The target is anthranilate phosphoribosyltransferase from Staphylococcus aureus, in a sequence that may cover only one domain: MTLLTRIKTETILLESDIKELIDILISPSIGTDIKYELLSSYSEREIQQQELTYIVRSLINTMYPHQPCYEGLCVCAHRW

The starting binder is a nanobody of 123 residues: QVQLQESGGGLVQPGGSLRLSCAASGDLSNVYRVGWYRQAPGHQRELVAVKMVSGRETYTESVKGRFTISRDNARKMVYLQMNSLKPEDTAVYYCNAKKLRRSYGVLYEADYWGQGTQVTVSS

The site is largely helical and takes in target residues from Thr2 to Lys8 and from Lys19 to Leu38. The nanobody's first two binding loops, CDR1 and CDR2, meet the stretch around the target's Glu20, Asp23 and Ile24, while CDR3 reaches its N-terminus and the helix bearing Ile34 and Glu37. Numbering is sequential along each chain, and residues belong to the binder unless assigned to the target. Each mutant is compared with the best design so far, called the parent sequence. All structures and outcomes come from computation, not from an assay.

## Arg102 to Leu

The Arg102 to Leu mutant shows improved predicted binding. In CDR3, arginine forms a salt bridge with the target's Glu37, whereas leucine lies against both Asp33 and Glu37 of that helix. Nonpolar contact with these side chains may be worth more than the ion pair. The edit is carried forward.

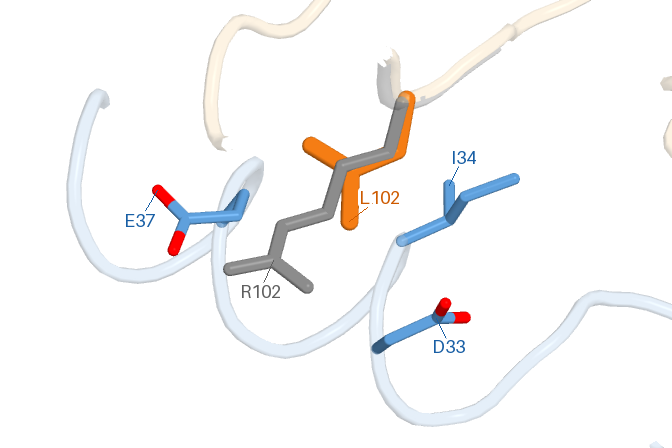
Arg102 to Leu near the target's Asp33, Ile34 and Glu37, with the old side chain gray, the new one orange and target residues blue. Each close-up shows one of several predicted models, with close polar atoms joined by dashes; the text counts only contacts that most of the models share.

## Val31 to Lys

The predicted effect of Val31 to Lys on binding is strongly negative. This CDR1 valine only grazes the target's Ile30. A long, charged side chain may fit poorly there, but the mutant cannot be placed reliably on the target, so the cause is uncertain.

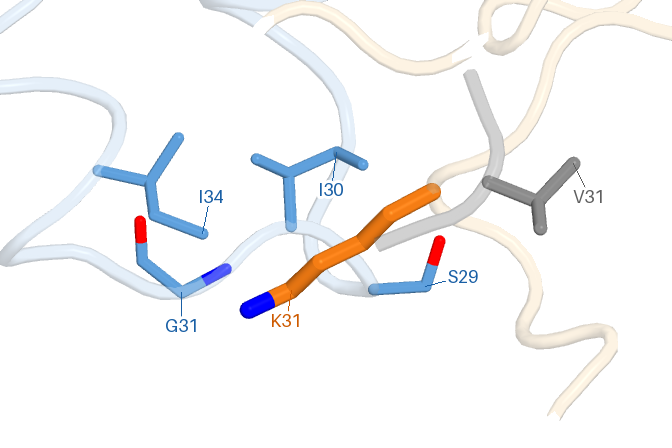
Val31 to Lys, laid onto the parent's pose, with the target's Ser29, Ile30, Gly31 and Ile34.

## Ser54 to Asn

With Ser54 to Asn, modelled binding holds steady. Serine, in CDR2, hydrogen bonds to the target's Asp23 and touches its Ile26. Asparagine keeps the bond but loses the second contact, which therefore seems dispensable.

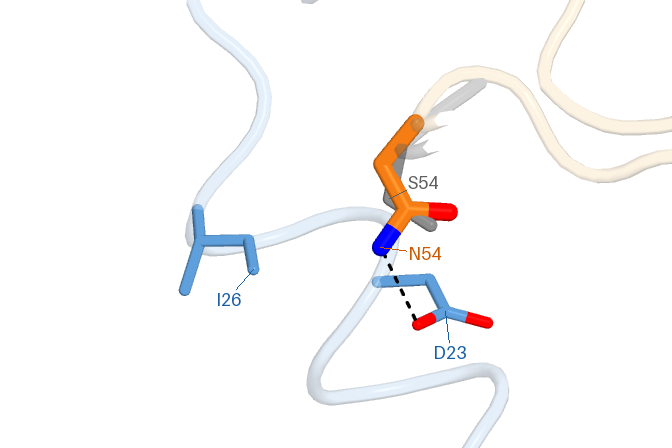
Ser54 to Asn beside the target's Asp23 and Ile26.

## Gly105 to Ala

The Gly105 to Ala mutant shows essentially unchanged predicted binding. Either residue at this CDR3 position only brushes the target's Glu37, so the added methyl group appears to have little to engage.

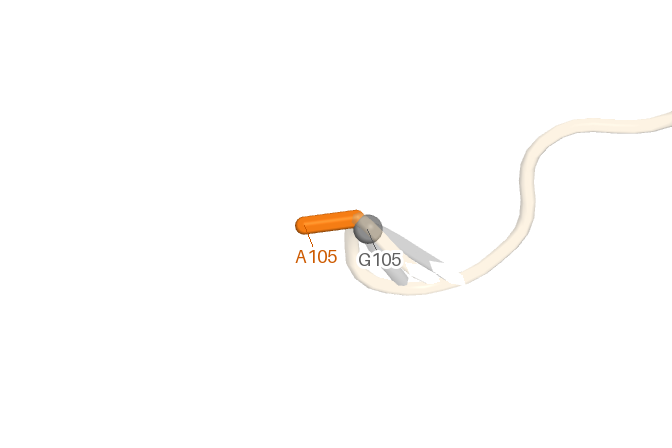
Gly105 to Ala, with no target residue near enough to draw.

## Lys98 to Arg

The computed effect of Lys98 to Arg on binding is positive. Lysine, early in CDR3, has no lasting contact with the target, but arginine rests against the target's Thr2. The charge is the same, so the gain probably reflects the reach and breadth of the guanidinium group. The edit joins Leu102 in the parent sequence.

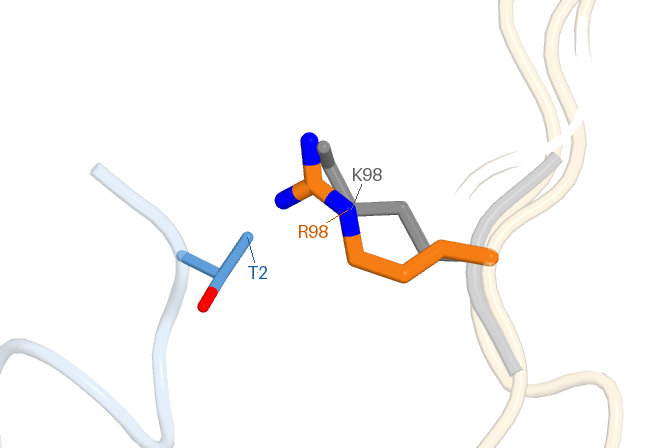
Lys98 to Arg beside the target's Thr2.

## Tyr108 to Leu

With Tyr108 to Leu, predicted binding stays about the same. Both side chains at this CDR3 position skim the target's Leu4, suggesting that the aromatic ring adds little. Leu102 gains contact with the target's Ile34, without evident benefit.

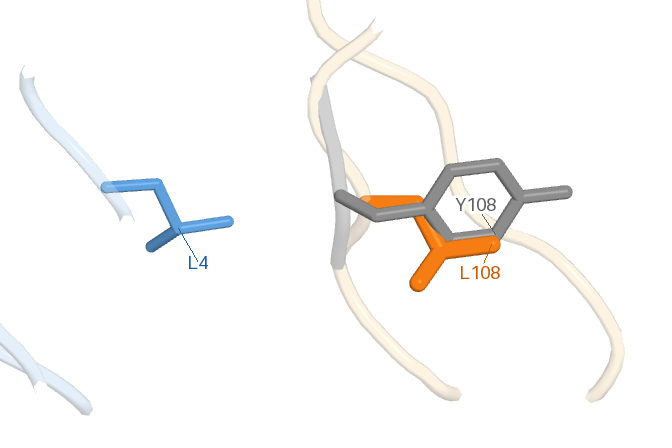
Tyr108 to Leu beside the target's Leu4.

## Leu107 to Lys

The Leu107 to Lys mutant shows greatly reduced predicted binding. This CDR3 leucine nestles among the target's Leu4, Ile34, Glu37 and Leu38. Lysine hydrogen bonds to the target's Ser41 and Glu37 backbone but abandons the hydrophobic partners. Neither these bonds nor a new contact between Leu102 and the target's Ile34 seems to repay the lost packing.

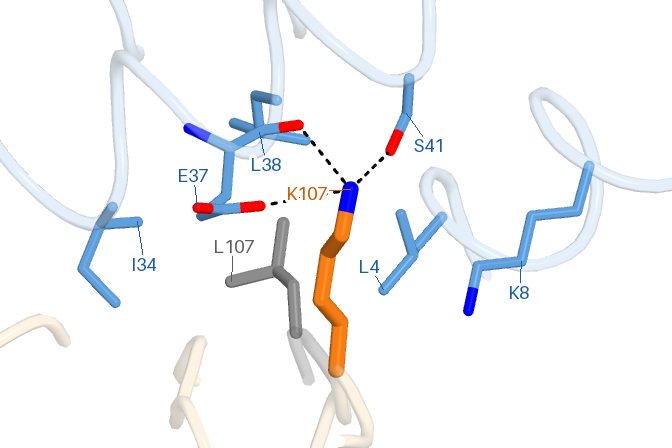
Leu107 to Lys among the target's Leu4, Lys8, Ile34, Glu37, Leu38 and Ser41.

## Leu28 to Thr

The modelled effect of Leu28 to Thr on binding is neutral. This CDR1 position has no persistent target contact before or after, which likely explains why a smaller, more polar residue is tolerated.

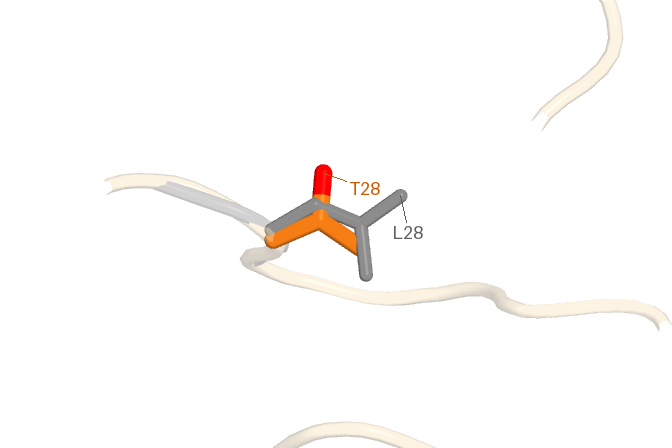
Leu28 to Thr, with no target residue near enough to draw.

## Thr58 to Glu

With Thr58 to Glu, computed binding hardly moves. Threonine, in CDR2, makes no stable target contact, and glutamate only just reaches the target's Lys19. That lysine also lies close to the like charge of the binder's Arg56 in this mutant, which may offset any attraction.

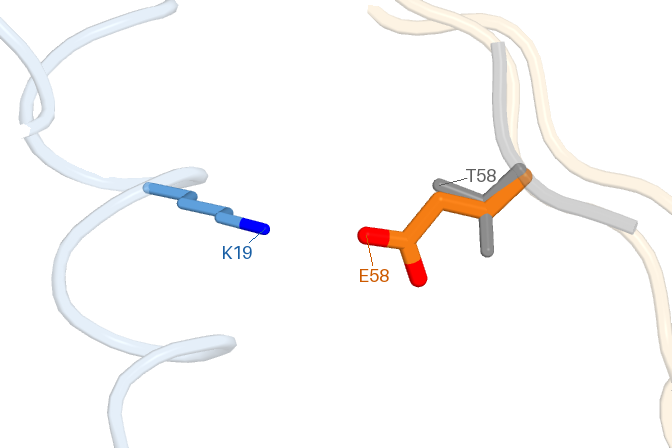
Thr58 to Glu beside the target's Lys19.

## Arg101 to Glu

The Arg101 to Glu mutant is predicted to bind much as the parent sequence does. Both residues make only glancing contact with the target's Ile34, and charge appears to matter little at this point in CDR3.

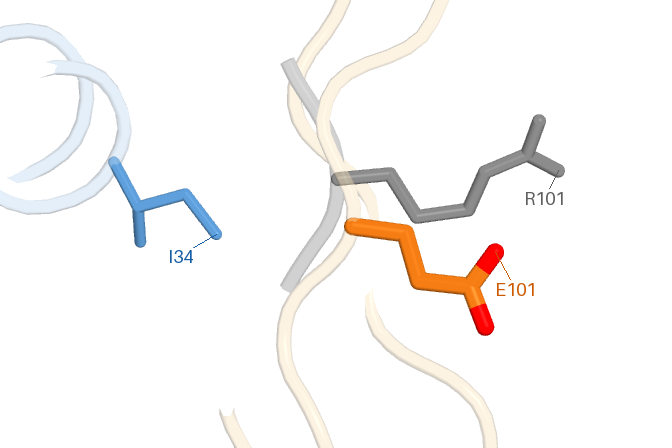
Arg101 to Glu beside the target's Ile34.

## Ser54 to Tyr

The predicted effect of Ser54 to Tyr on binding is negative. Tyrosine spreads across the target's Asp23, Ile26, Ser27 and Thr62 but gives up serine's hydrogen bond to the aspartate. Since asparagine keeps that bond and is tolerated, a compact donor seems more useful here than broad contact.

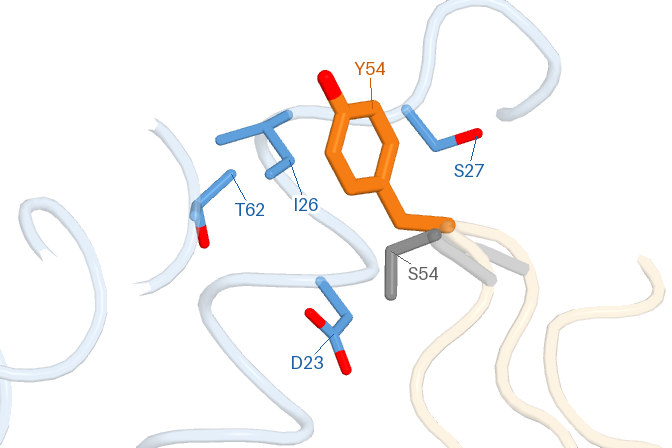
Ser54 to Tyr with the target's Asp23, Ile26, Ser27 and Thr62.

## Arg33 to Ser

With Arg33 to Ser, modelled binding weakens. This CDR1 arginine forms a salt bridge with the target's Glu20, which a short, neutral serine cannot replace. That loss apparently outweighs a new hydrogen bond from Glu109 to the target's Leu3 backbone and a contact between Asp111 and the target's Thr2.

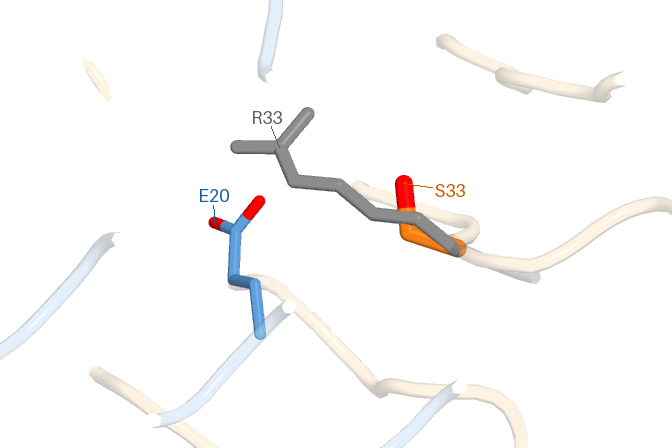
Arg33 to Ser near the target's Glu20.

## Met52 to Pro

The Met52 to Pro mutant shows sharply reduced predicted binding. Methionine lies across the target's Glu20 and Asp23, while proline scarcely reaches the latter. The Ser54 hydrogen bond shifts to the backbone of that aspartate, and Arg56 no longer rests against the target's Lys19 and Asp23. Proline's rigid backbone may thus disturb CDR2 as a whole.

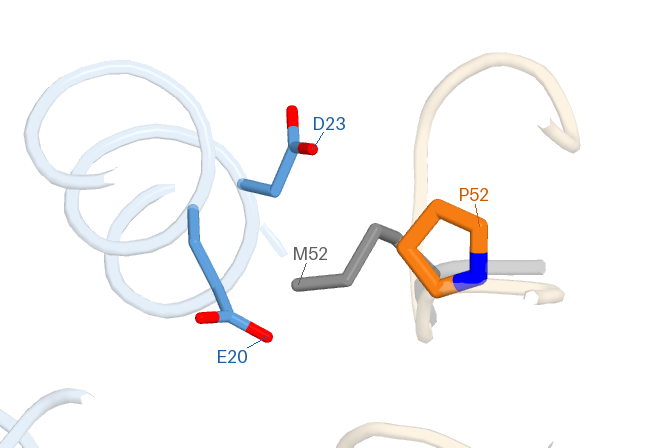
Met52 to Pro near the target's Glu20 and Asp23.

## Tyr32 to Arg

The computed effect of Tyr32 to Arg on binding is strongly negative. Arginine preserves this CDR1 position's contact with the target's Ile24 and adds a salt bridge to its Glu20. In CDR3, Leu100 gains contact with the target's Leu4, but the target's Thr2 loses its Arg98 contact and Glu109 hydrogen bond. The aromatic ring may help seat the binder in a way that an extra ion pair cannot.

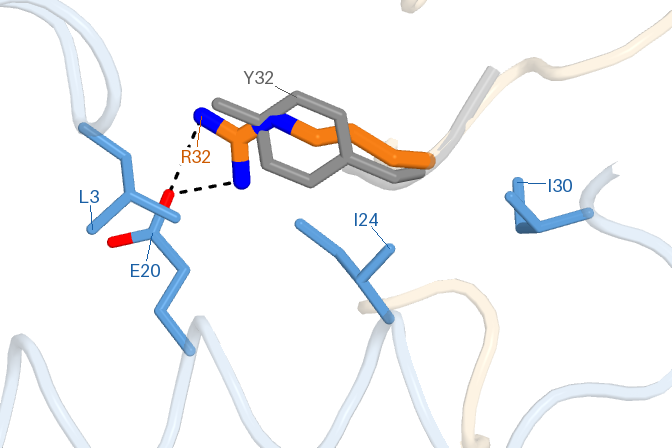
Tyr32 to Arg with the target's Leu3, Glu20, Ile24 and Ile30.

## Tyr108 to Lys

With Tyr108 to Lys, predicted binding holds steady. Lysine, like tyrosine, has only marginal contact with the target's Leu4, so the new charge probably stays clear of the packed interface.

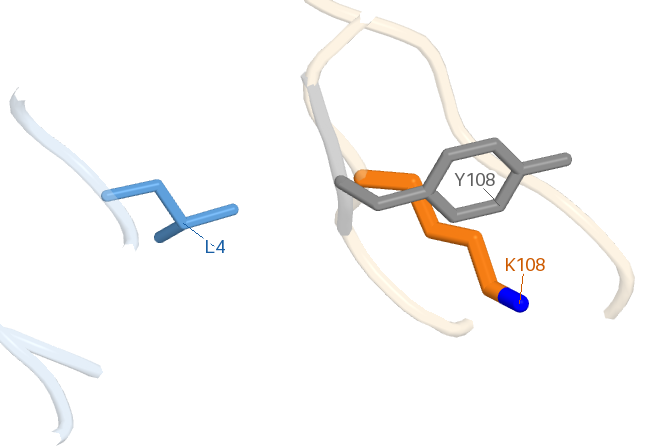
Tyr108 to Lys beside the target's Leu4.

## Glu109 to Leu

The Glu109 to Leu mutant shows far weaker predicted binding. This CDR3 glutamate hydrogen bonds to the target's Thr2 and Leu4 backbone. Leucine still touches both residues, but its side chain cannot accept hydrogen bonds. Further away, the Arg33 salt bridge disappears, and Val53 and Arg56 lose packing against the target's Ile30 and Asp23, respectively. Although Tyr32 gains a hydrogen bond to the target's Glu20, the losses suggest that glutamate anchors the wider pose.

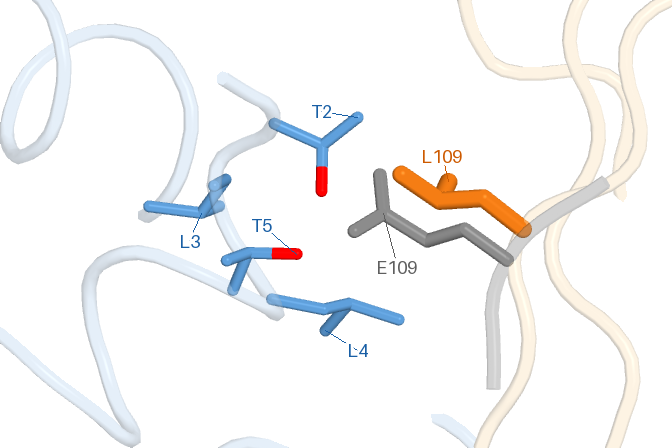
Glu109 to Leu with the target's Thr2, Leu3, Leu4 and Thr5.

## Arg33 to Pro

The modelled effect of Arg33 to Pro on binding is severely negative. As with serine, the salt bridge to the target's Glu20 is lost, though Tyr32 now touches that residue. Val53 also parts from the target's Ile30, and Arg56 loses packing against the target's Lys19 and Asp23. Backbone distortion may explain why proline costs more than serine.

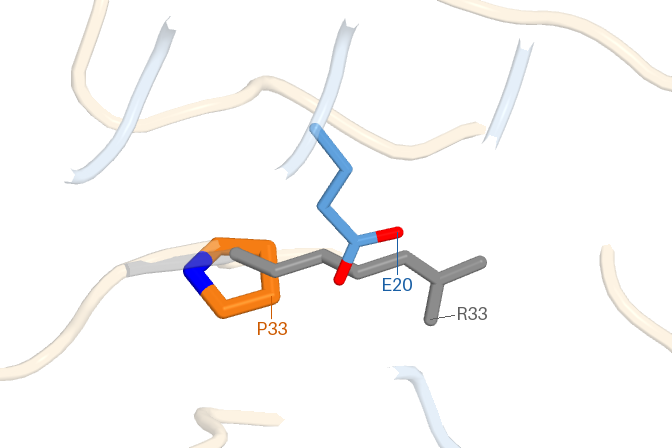
Arg33 to Pro near the target's Glu20.

## Tyr108 to Val

With Tyr108 to Val, computed binding is little changed. Valine merely grazes the target's Leu4, as tyrosine, leucine and lysine do, which points to a permissive position.

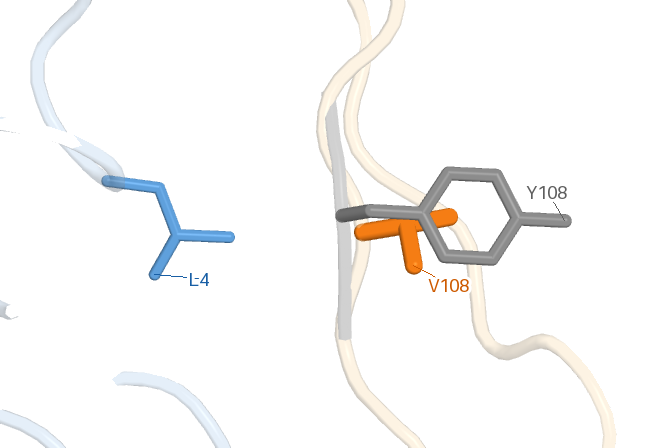
Tyr108 to Val beside the target's Leu4.

## Gly105 to Asp

The Gly105 to Asp mutant shows about the same predicted binding. Contact with the target's Glu37 remains faint, presumably too faint for the like charges to impose a penalty.

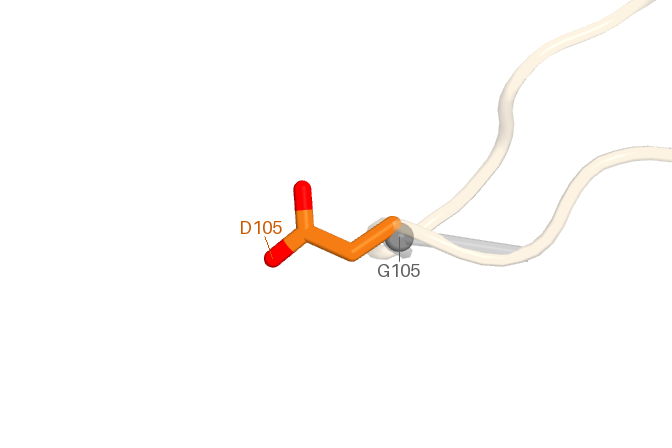
Gly105 to Asp, with no target residue near enough to draw.

## The resulting design

The best design carries Arg102 to Leu and Lys98 to Arg. It has a confidently modelled interface and is predicted to bind better than the starting nanobody.

Its sequence is: QVQLQESGGGLVQPGGSLRLSCAASGDLSNVYRVGWYRQAPGHQRELVAVKMVSGRETYTESVKGRFTISRDNARKMVYLQMNSLKPEDTAVYYCNARKLRLSYGVLYEADYWGQGTQVTVSS

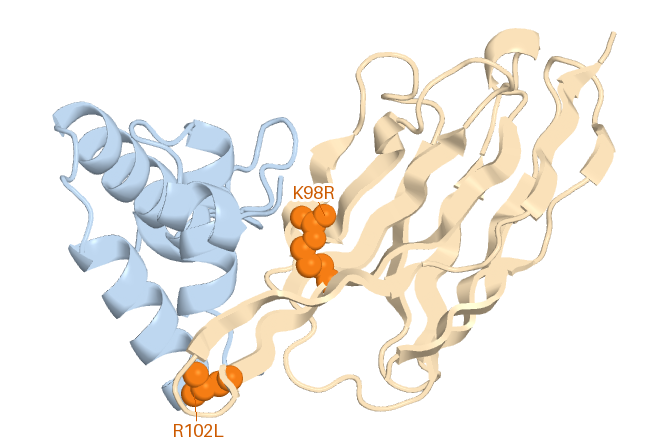
The final complex, with the target pale blue, the binder pale orange and the changed side chains, Arg98 and Leu102, as orange spheres.

In CDR3, the predictions favor hydrophobic Leu107 against the target's Leu4, Ile34 and Leu38, and a hydrogen bond acceptor, Glu109, at the target's N-terminus. They also prefer the long Arg98 beside the target's Thr2 and the nonpolar Leu102 along its Asp33 and Glu37. In CDR1, they favor aromatic Tyr32 on the target's Ile24 and positive Arg33 opposite its Glu20. In CDR2, they favor flexible Met52 and a small hydrogen bond donor at position 54, both facing the target's Asp23.

Binder positions 28, 58, 101, 105 and 108 tolerate the substitutions tried. The predictions argue against lysine at 31 or 107, arginine at 32, proline at 33 or 52, a bulky ring at 54, and removing the polar contacts of 33 or 109. A new salt bridge or broader contact does not ensure better predicted binding when it displaces interactions already in place.